Researcher: How does a nanobody grip a site that mixes polar backbone groups, hydrophobic side chains and charges of both signs? The target is bacterial 6-carboxy-5,6,7,8-tetrahydropterin synthase.

Its sequence is: MLLVSKEFTFDAAHNLVKYHGKCEKLHGHTYKLVVTVAGEKDEEGMVIDFLELKRIVQEKVLNRLDHSYINEIIPQPSAENIAEWIWKQLETELHSERYFLYEIKVYETPTSYVTLKKNM

The starting nanobody is: EVQLVESGGGVVQPGGSLRLSCAASGFTFSTFRMYWYRQAAGIERELIASISSDGYPRYVDSVKGRFTISRDNSENTMYLQMNSLRAEDTGLYYCAALEFPYGDEAKWYWGQGTLVTVSS

Computed backbone of the complex, before any changes:
């Protein structure tokens, strides 16, 4: 079974802490998103076309998250909850008889990331 | 210097239409997600619509089907077409952009607002 990955970036902001109904500080990050599809090659020798993978992620994820205030989309916008939200947008789009969404990684900083994997 | 200048507000009857504009300068408009917020008297500002750098719109439920956000990157201008206006749409309408400065802090830029009054 082959793993095919593509990397993406987006800029987004969120509030860290809510005290007494008010947000204290607005944090911005350049996130890195790594999307991994697992499966078997087709007759053209591909698990999924990289251009098709790019199109799906752009349409379902990046057009919503890039330069966004994430709290308006994901009320508790931890990297974990962002990863879960992204997974939900991609799971059915990146699924067929031959391949499926295997894993995503969401980097909040270059060295801090969350991995969400399919249970197998 | 970042500047956002709204225009097009006014007094209109219920069921009427207005078109708001936001002229932007001092940053690379074509790379930013742009926002419309509104503020009714005595309450917090609320998001009503946003548009990604490549023109993908988002709306809150209360304005879906009545409002249309758009942008012209060659003119550094964002628009809000408001149709089927209701008394509850009365408020000060703000253009906004979210900057991601160096480091881990994001910053909102706000215009001064344009007043929309919907009255019978």
């Amino acid at each position: 079974m082959l793993l095919v990955s593509k990397e993406f970036t987006f800029d987004a902001a969120h509030n860290l802490v809510k005290y007494h109904g008010k947000c204290e500080k607005l944090h911005g990050h350049t996130y890195k998103l790594v999307v991994t599809v697992a499966g078997e090659k087709d007759e053209e020798g591909m698990v999924i076309d990289f251009l098709e993978l790019k199109r799906i992620v752009q349409e379902k994820v990046l057009n919503r998250l890039d330069h966004s205030y994430i709290n308006e989309i994901i009320p508790q916008p931890s990297a974990e909850n962002i990863a879960e939200w992204i997974w939900k947008q991609l799971e059915t789009e990146l699924h067929s008889e031959r391949y499926f969404l295997y894993e995503i990684k969401v980097y909040e900083t270059p060295t801090s990331y969350v991995t969400l994997k399919k249970n197998m | 210097e970042v500047q956002l200048v709204e225009s097009g507000g006014g007094v209109v009857q219920p069921g009427g239409s207005l078109r708001l504009s936001c002229a932007a300068s001092g940053f690379t408009f074509s790379t930013f997600r742009m926002y419309w917020y509104r503020q009714a008297a005595g309450i917090e500002r609320e998001l009503i619509a946003s548009i990604s750098s490549d023109g993908y719109p988002r709306y809150v439920d209360s304005v879906k089907g009545r409002f249309t956000i758009s942008r012209d990157n060659s003119e550094n201008t964002m628009y809000l077409q408001m149709n089927s206006l209701r008394a509850e749409d009365t408020g000060l309408y703000y253009c906004a952009a979210l900057e991601f400065p160096y480091g881990d802090e994001a910053k909102w830029y706000w215009g001064q607002g344009t007043l929309v009054t919907v009255s019978s």

Modeller: Structures and binding outcomes here are all computed, not measured. Numbering is sequential along each chain, without an antibody scheme.

The binder's CDR3 lies against target strand residues D11 to A13, H27 and G28, and loop residues K25, L26, H67 and Y69. CDR1 hydrogen-bonds to the target backbone between N63 and Y69. CDR2 meets the target's helical N63 and R64, and framework L47 rests against target E72. Each step is compared with the baseline, the best design so far.

Researcher: Will Y35L with F100V let the binder engage the target more strongly?

Modeller: No, far less strongly, by prediction. In the baseline, Y35 in CDR1 hydrogen-bonds to the backbone of target H67 and Y69, while F100 in CDR3 covers target D11, A12, A13, G28 and H67. Valine is probably too short to span that patch, but the variant cannot be placed reliably, and either mutation could be responsible.

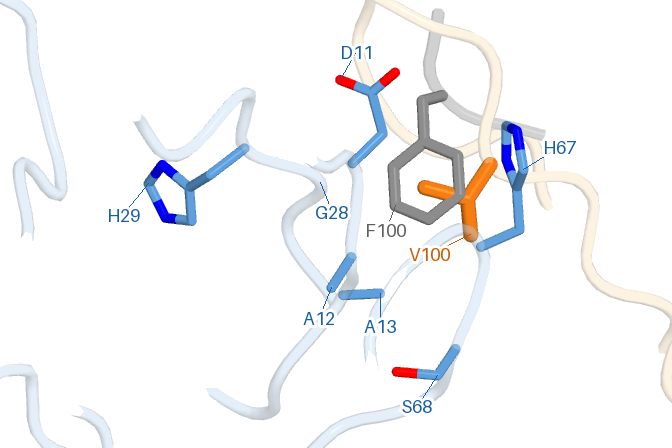
F100V is shown near target D11 to A13, G28 and H67, with the old side chain gray, the new one orange and target residues blue. Dashes in these pictures mark polar contacts in a single prediction; the text goes by what most predictions agree on, which may be fewer bonds.

Researcher: Is binding lost with Y102W and W108Y?

Modeller: Yes, predicted binding declines sharply. Both lie in CDR3, where Y102 has no lasting target contact and W108 rests against target L26 and Y69. No dependable pose emerges, though tyrosine's smaller ring may cover that hydrophobic pair less well.

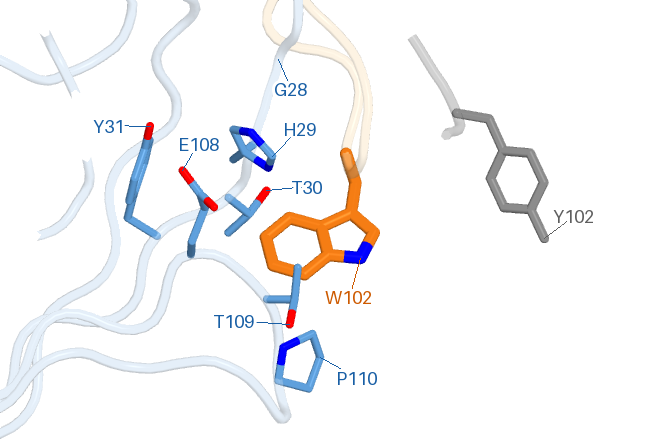
Y102W is overlaid on the baseline pose near target G28 to Y31.

Researcher: Do R33K and D104W make this a weaker binder?

Modeller: Yes, it is predicted to be weaker. R33 in CDR1 hydrogen-bonds to the backbone of target N63 and D66, and D104 in CDR3 bonds to target H27 and, backbone to backbone, G28. Lysine keeps the charge but may not bridge carbonyls as arginine's broad guanidinium can. The variant's placement is uncertain, and the bulky tryptophan could also contribute.

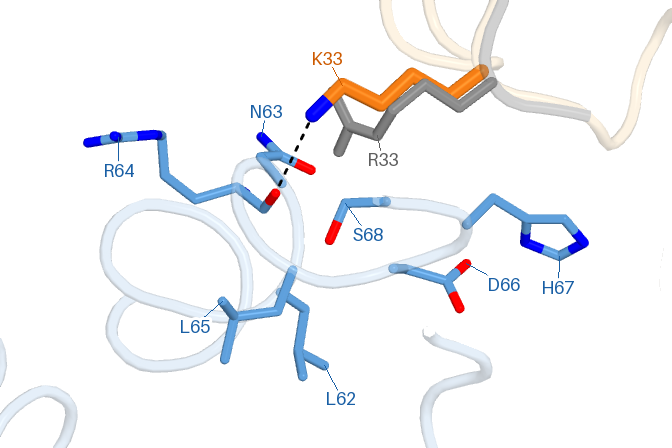
R33K is shown beside target L62 to S68.

Researcher: How should Y56P with A106Y rank against the baseline?

Modeller: Far below it in predicted binding. Y56 in CDR2 leans on target N63, while A106 in CDR3 sits against target L26 and shares a backbone hydrogen bond with it. Proline may distort CDR2, and tyrosine may crowd that close backbone approach, but there is no trustworthy pose to check.

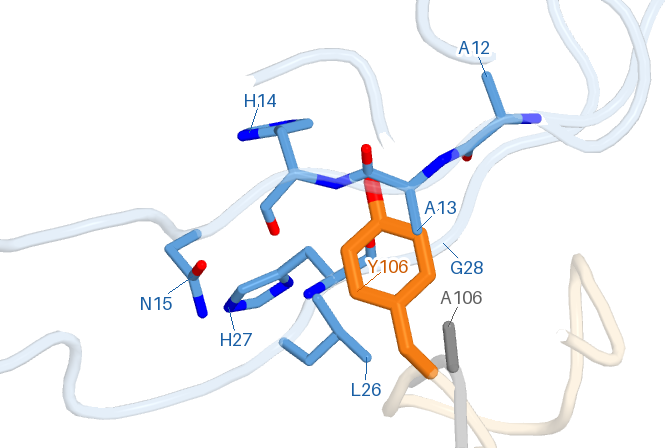
A106Y is overlaid on the baseline pose near target A13 and L26 to G28.

Researcher: Will G103Y and D104R strengthen the binder's hold?

Modeller: No, the modelled hold is weaker. G103 in CDR3 only grazes target G28, next to the bonds that D104 makes with target H27 and G28. Adjacent large side chains, one replacing a flexible glycine, could reshape this turn, although the new arrangement is unresolved.

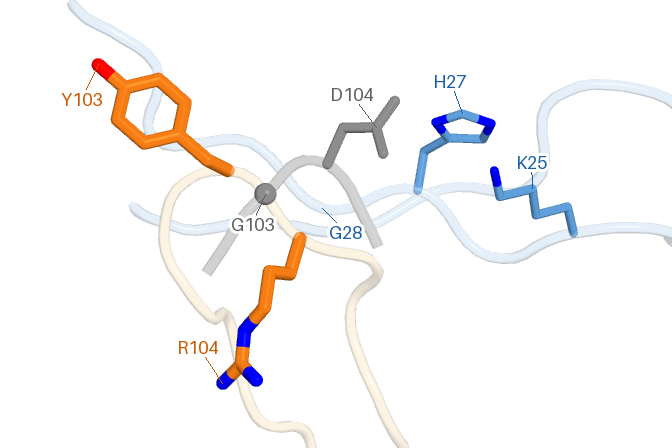
G103Y and D104R are overlaid on the baseline pose near target K25, H27 and G28.

Researcher: Is binding lost with F100N and D104G?

Modeller: Yes, computed binding declines. Asparagine puts a small polar amide where the binder's phenyl ring covers the patch around target A12 and A13, and glycine removes the side chain near target H27. Lost hydrophobic packing is plausible, but the pose is uncertain and this step cannot separate the mutations.

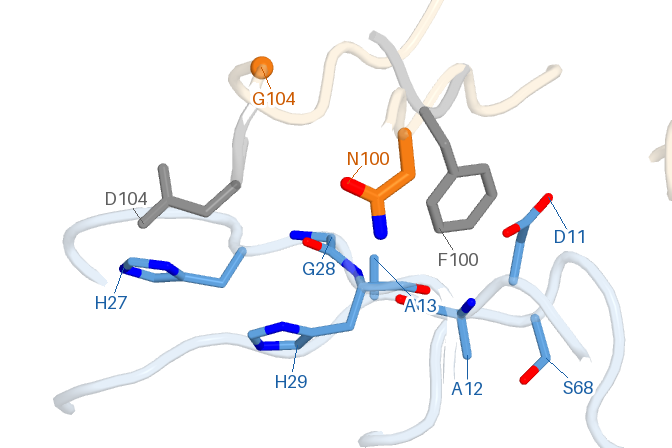
F100N and D104G are overlaid on the baseline pose near target D11 to A13, H27 and G28.

Researcher: Does pairing R58D with D104G make a weaker binder?

Modeller: Not weaker; it is predicted to be stronger, and becomes the baseline. R58 in CDR2 lies against target R64, positive beside positive, whereas D58 keeps the contact and forms a salt bridge. Binder G104 now only brushes target H27 and G28, without the earlier hydrogen bonds. Charge pairing is a likely explanation, though neither mutation is tested alone.

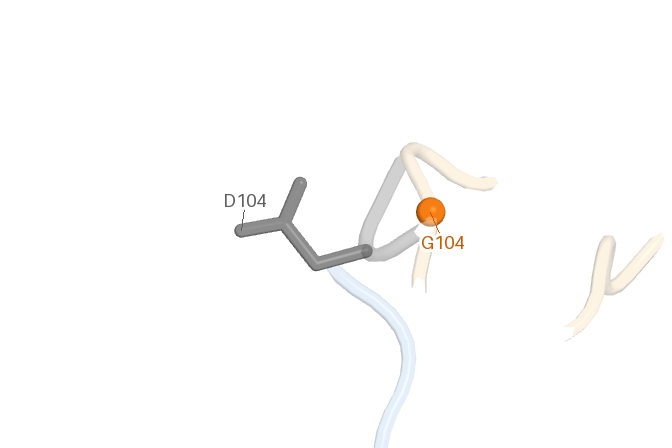
D104G is shown with the old binder laid onto the new pose and no target residue close enough to draw.

Researcher: Where does Y35F with D54G rank?

Modeller: Above the baseline in predicted binding, so both carry forward. Without the hydroxyl, binder F35 gives up the bonds to the backbone of target H67 and Y69 and just skims that loop. Position 54 in CDR2 has no consistent target contact before or after. The contacts do not explain this gain.

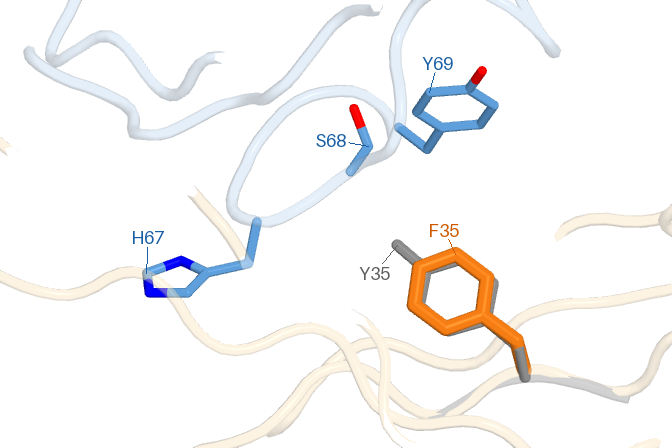
Y35F is shown beside target H67, S68 and Y69.

Researcher: Will Y56N and W108L let it engage more strongly?

Modeller: No, much less strongly in the prediction. Binder N56 still meets target N63, but L108 loses target Y69 and hardly reaches L26. Binder L98 picks up target A13 and S68, evidently without compensating. The contacts suggest that tryptophan's broad surface is missed, though losing the ring at 56 may matter too.

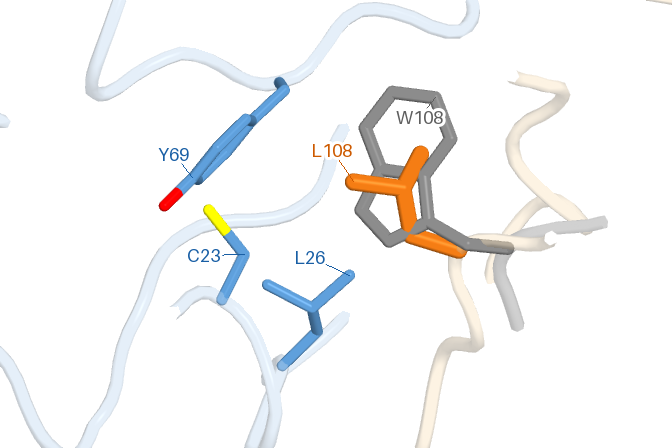
W108L is shown with target C23, L26 and Y69.

Researcher: Is binding lost with R33E and L98F?

Modeller: Yes, predicted binding falls steeply. In this baseline, R33 hydrogen-bonds to the backbone of target N63, R64 and D66, and glutamate cannot donate such bonds. L98 in CDR3 contacts target Y69, where phenylalanine may be too bulky. Both ideas are inferences, since the variant has no reliable placement.

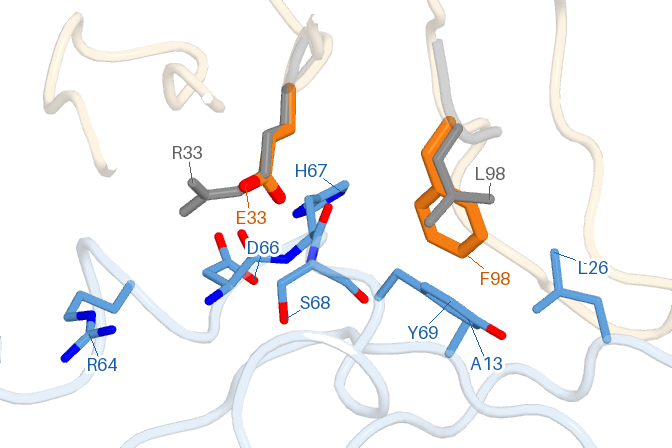
R33E and L98F are overlaid on the baseline pose near target R64 and D66 to Y69.

Researcher: Is the binder weaker with F35Y and W108L?

Modeller: Yes, it is expected to be weaker. The restored Y35 lies against target Y69 and bonds to its backbone. Binder L108 keeps target Y69 and gains a backbone bond with E24, but loses L26, while binder K107 and Y109 reach target C23. Both leucine variants loosen this position's contact with L26, which may outweigh the additions.

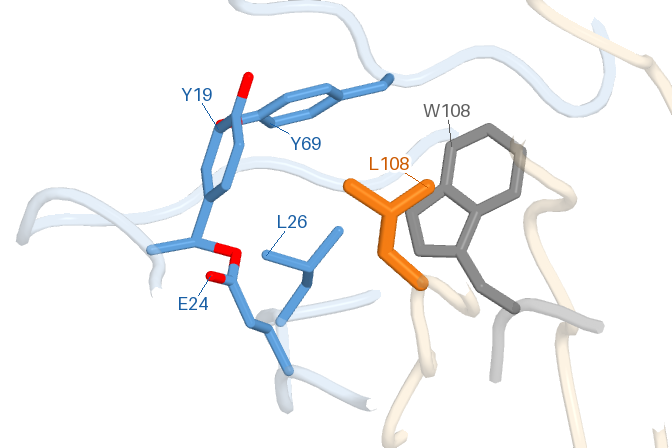
W108L is shown with target Y19, E24, L26 and Y69.

Researcher: How does R33Y with A106N compare with the baseline?

Modeller: Its computed binding ranks far below. Tyrosine is unlikely to reproduce the binder arginine's bonds along the target backbone, and asparagine brings a larger, polar group to where A106 meets target L26. With the pose unsettled, neither can be singled out.

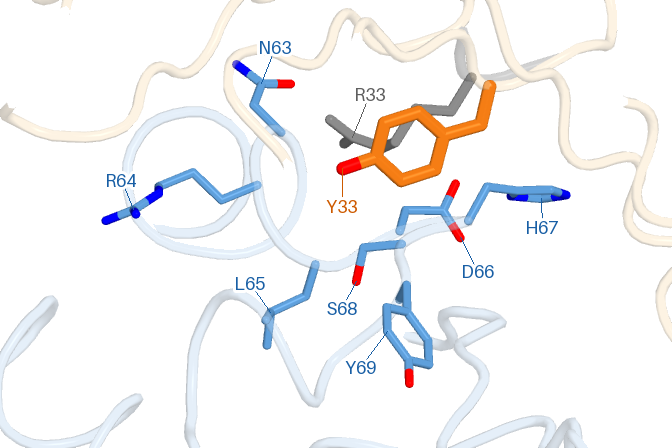
R33Y is overlaid on the baseline pose beside target N63 to Y69.

Researcher: Will Y56L and F100Q give stronger engagement?

Modeller: No, predicted engagement is far weaker. The binder loses the aromatic rings that meet target N63 and the patch of D11, A12, A13 and H67. Flexible, polar glutamine seems a poor substitute for a flat hydrophobic face, although the new contacts cannot be read reliably.

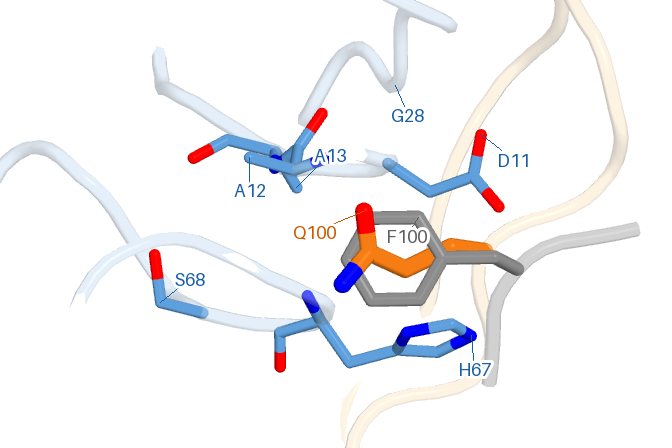
F100Q is shown with target D11 to A13, G28 and H67.

Researcher: Is binding lost with G104D and A106W?

Modeller: Yes, it declines in the model. Binder G104 lightly touches target G28, whereas the restored aspartate finds no stable partner. Binder W106 spreads over target A13, L26 and G28, but the backbone bond to L26 disappears, and binder F100 loses target A13. The larger side chain appears to gain surface at the expense of existing interactions.

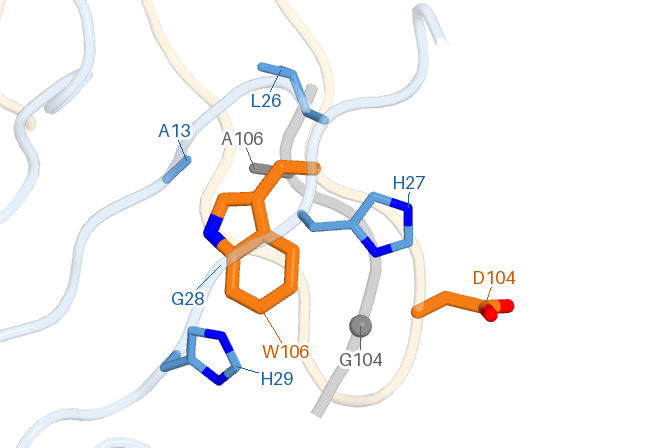
G104D and A106W are shown with target A13 and L26 to H29.

Researcher: Do Y56D and F100Y weaken the binder?

Modeller: Yes, predicted binding is much weaker. Aspartate replaces the ring against target N63 with a short, charged group. Tyrosine keeps the ring at binder position 100 but adds a hydroxyl, which may be costly to bury near target A12 and A13. No convincing pose shows which matters more.

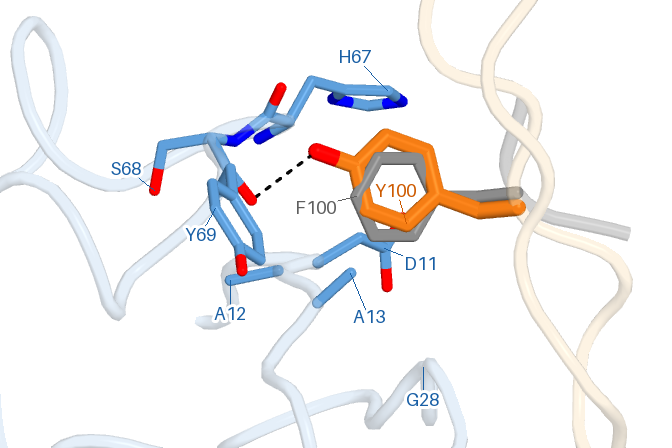
F100Y is shown with target D11 to A13 and H67 to Y69.

Researcher: How should T31H with F35A be ranked?

Modeller: Below the baseline for predicted binding. Position 31 in CDR1 grazes target H67 with either side chain, while A35 loses the light contact that F35 makes with target H67, S68 and Y69. That ring may fill useful space or support neighbouring binder residues.

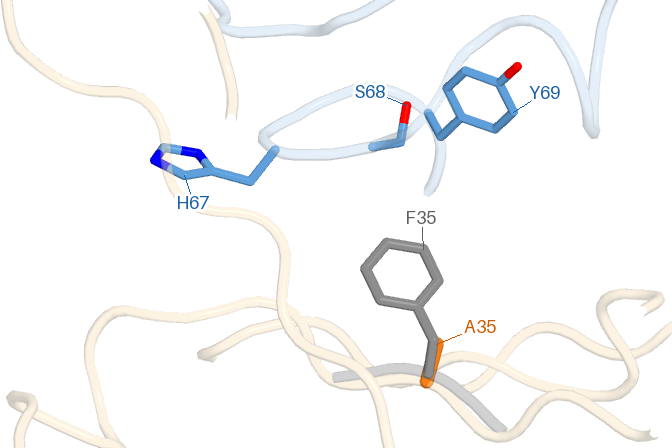
F35A is shown beside target H67, S68 and Y69.

Researcher: Will P101L and E105F let the binder engage more strongly?

Modeller: Yes, more strongly by prediction, and this becomes the baseline. In CDR3, E105 only skims target K25 and L26, whereas F105 settles against K25, plausibly along the lysine's hydrocarbon stem. Binder position 101 makes no persistent contact either way, but replacing proline could alter the loop, so the credit cannot be assigned.

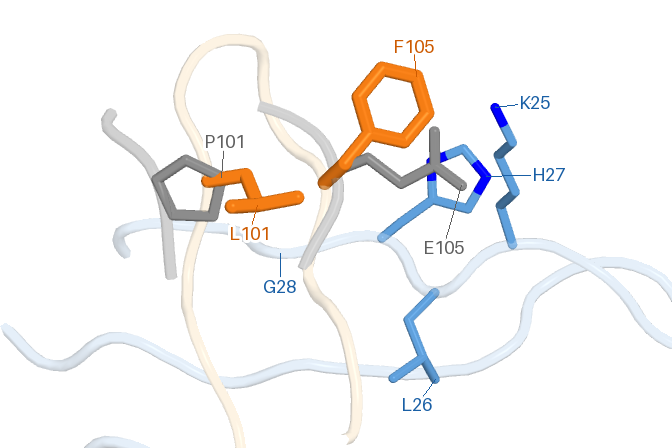
P101L and E105F are shown with target K25 to G28.

Researcher: Is binding lost with L98F and A106M?

Modeller: Yes, modelled binding drops greatly. Binder F98 adds target A13, H67 and S68 to its Y69 contact, and binder M106 reaches target A13 and G28 as well as L26. Yet the backbone bond to L26 goes, and binder F100 loses A13, just as with A106W. That repetition suggests the added bulk displaces CDR3.

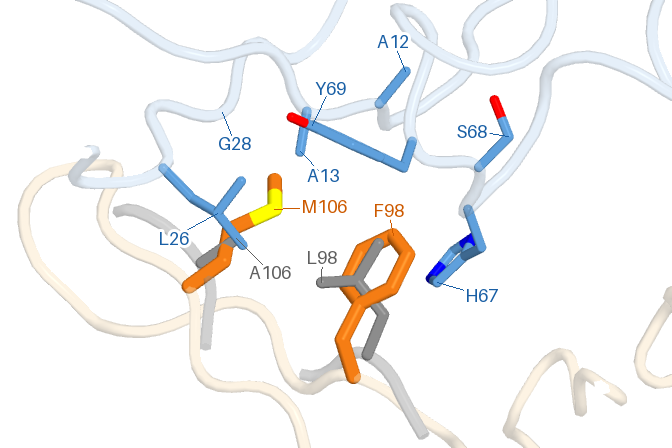
L98F and A106M are shown with target A13, L26, G28 and H67 to Y69.

Researcher: Where does L98Y with A106W stand against the baseline?

Modeller: Far below it in expected binding. Large rings replace the binder's leucine against target Y69 and its alanine against target L26. Crowding is again plausible, but the complex is too uncertain to confirm it.

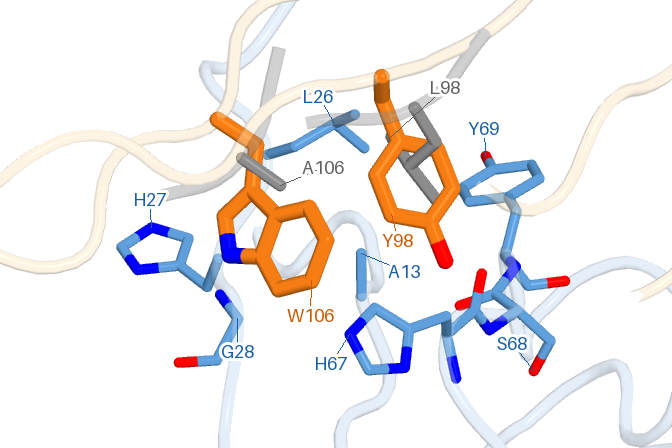
L98Y and A106W are overlaid on the baseline pose near target A13, L26 and Y69.

Researcher: Which design is best overall?

Modeller: The one carrying Y35F, D54G, R58D, P101L, D104G and E105F. Its predicted binding is far better than the start's, and its interface is modelled confidently. In that complex, binder G104 has a backbone bond with target G28, and framework Y37 hydrogen-bonds to target E72.

Its sequence is: EVQLVESGGGVVQPGGSLRLSCAASGFTFSTFRMFWYRQAAGIERELIASISSGGYPDYVDSVKGRFTISRDNSENTMYLQMNSLRAEDTGLYYCAALEFLYGGFAKWYWGQGTLVTVSS

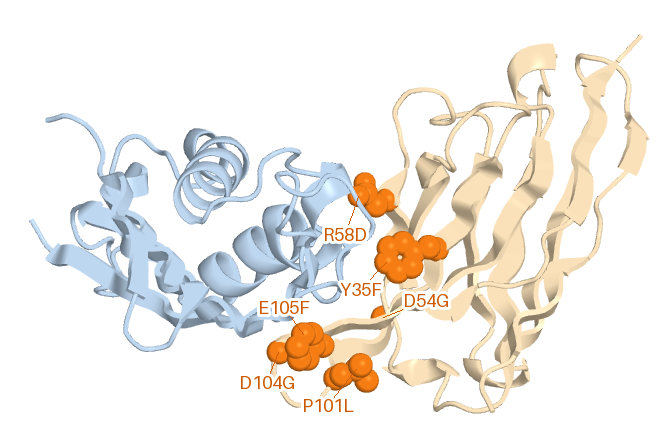
The whole final complex shows the target in pale blue, the binder in pale orange and side chains that differ from the start as orange spheres.

Researcher: What does this target want from a binder?

Modeller: The predictions favor a CDR3 with hydrophobic side chains of particular sizes: F100 over the target patch around A12 and A13, W108 across target L26 and Y69, and the moderate L98 against Y69. A small A106 appears to let the binder's backbone bond to target L26. Glycine suffices at binder position 104, and phenylalanine at 105 suits target K25.

Elsewhere on the binder, they favor R33 donating hydrogen bonds to the target backbone, an acidic D58 opposite target R64, Y56 against target N63, and a ring at 35 that need not carry a hydroxyl.

Because the mutations come in pairs, these preferences are inferences. The predictions argue against replacing R33 or Y56, shrinking F100 or W108, making position 100 polar, or enlarging 98 and 106, even when the larger side chains touch more of the target.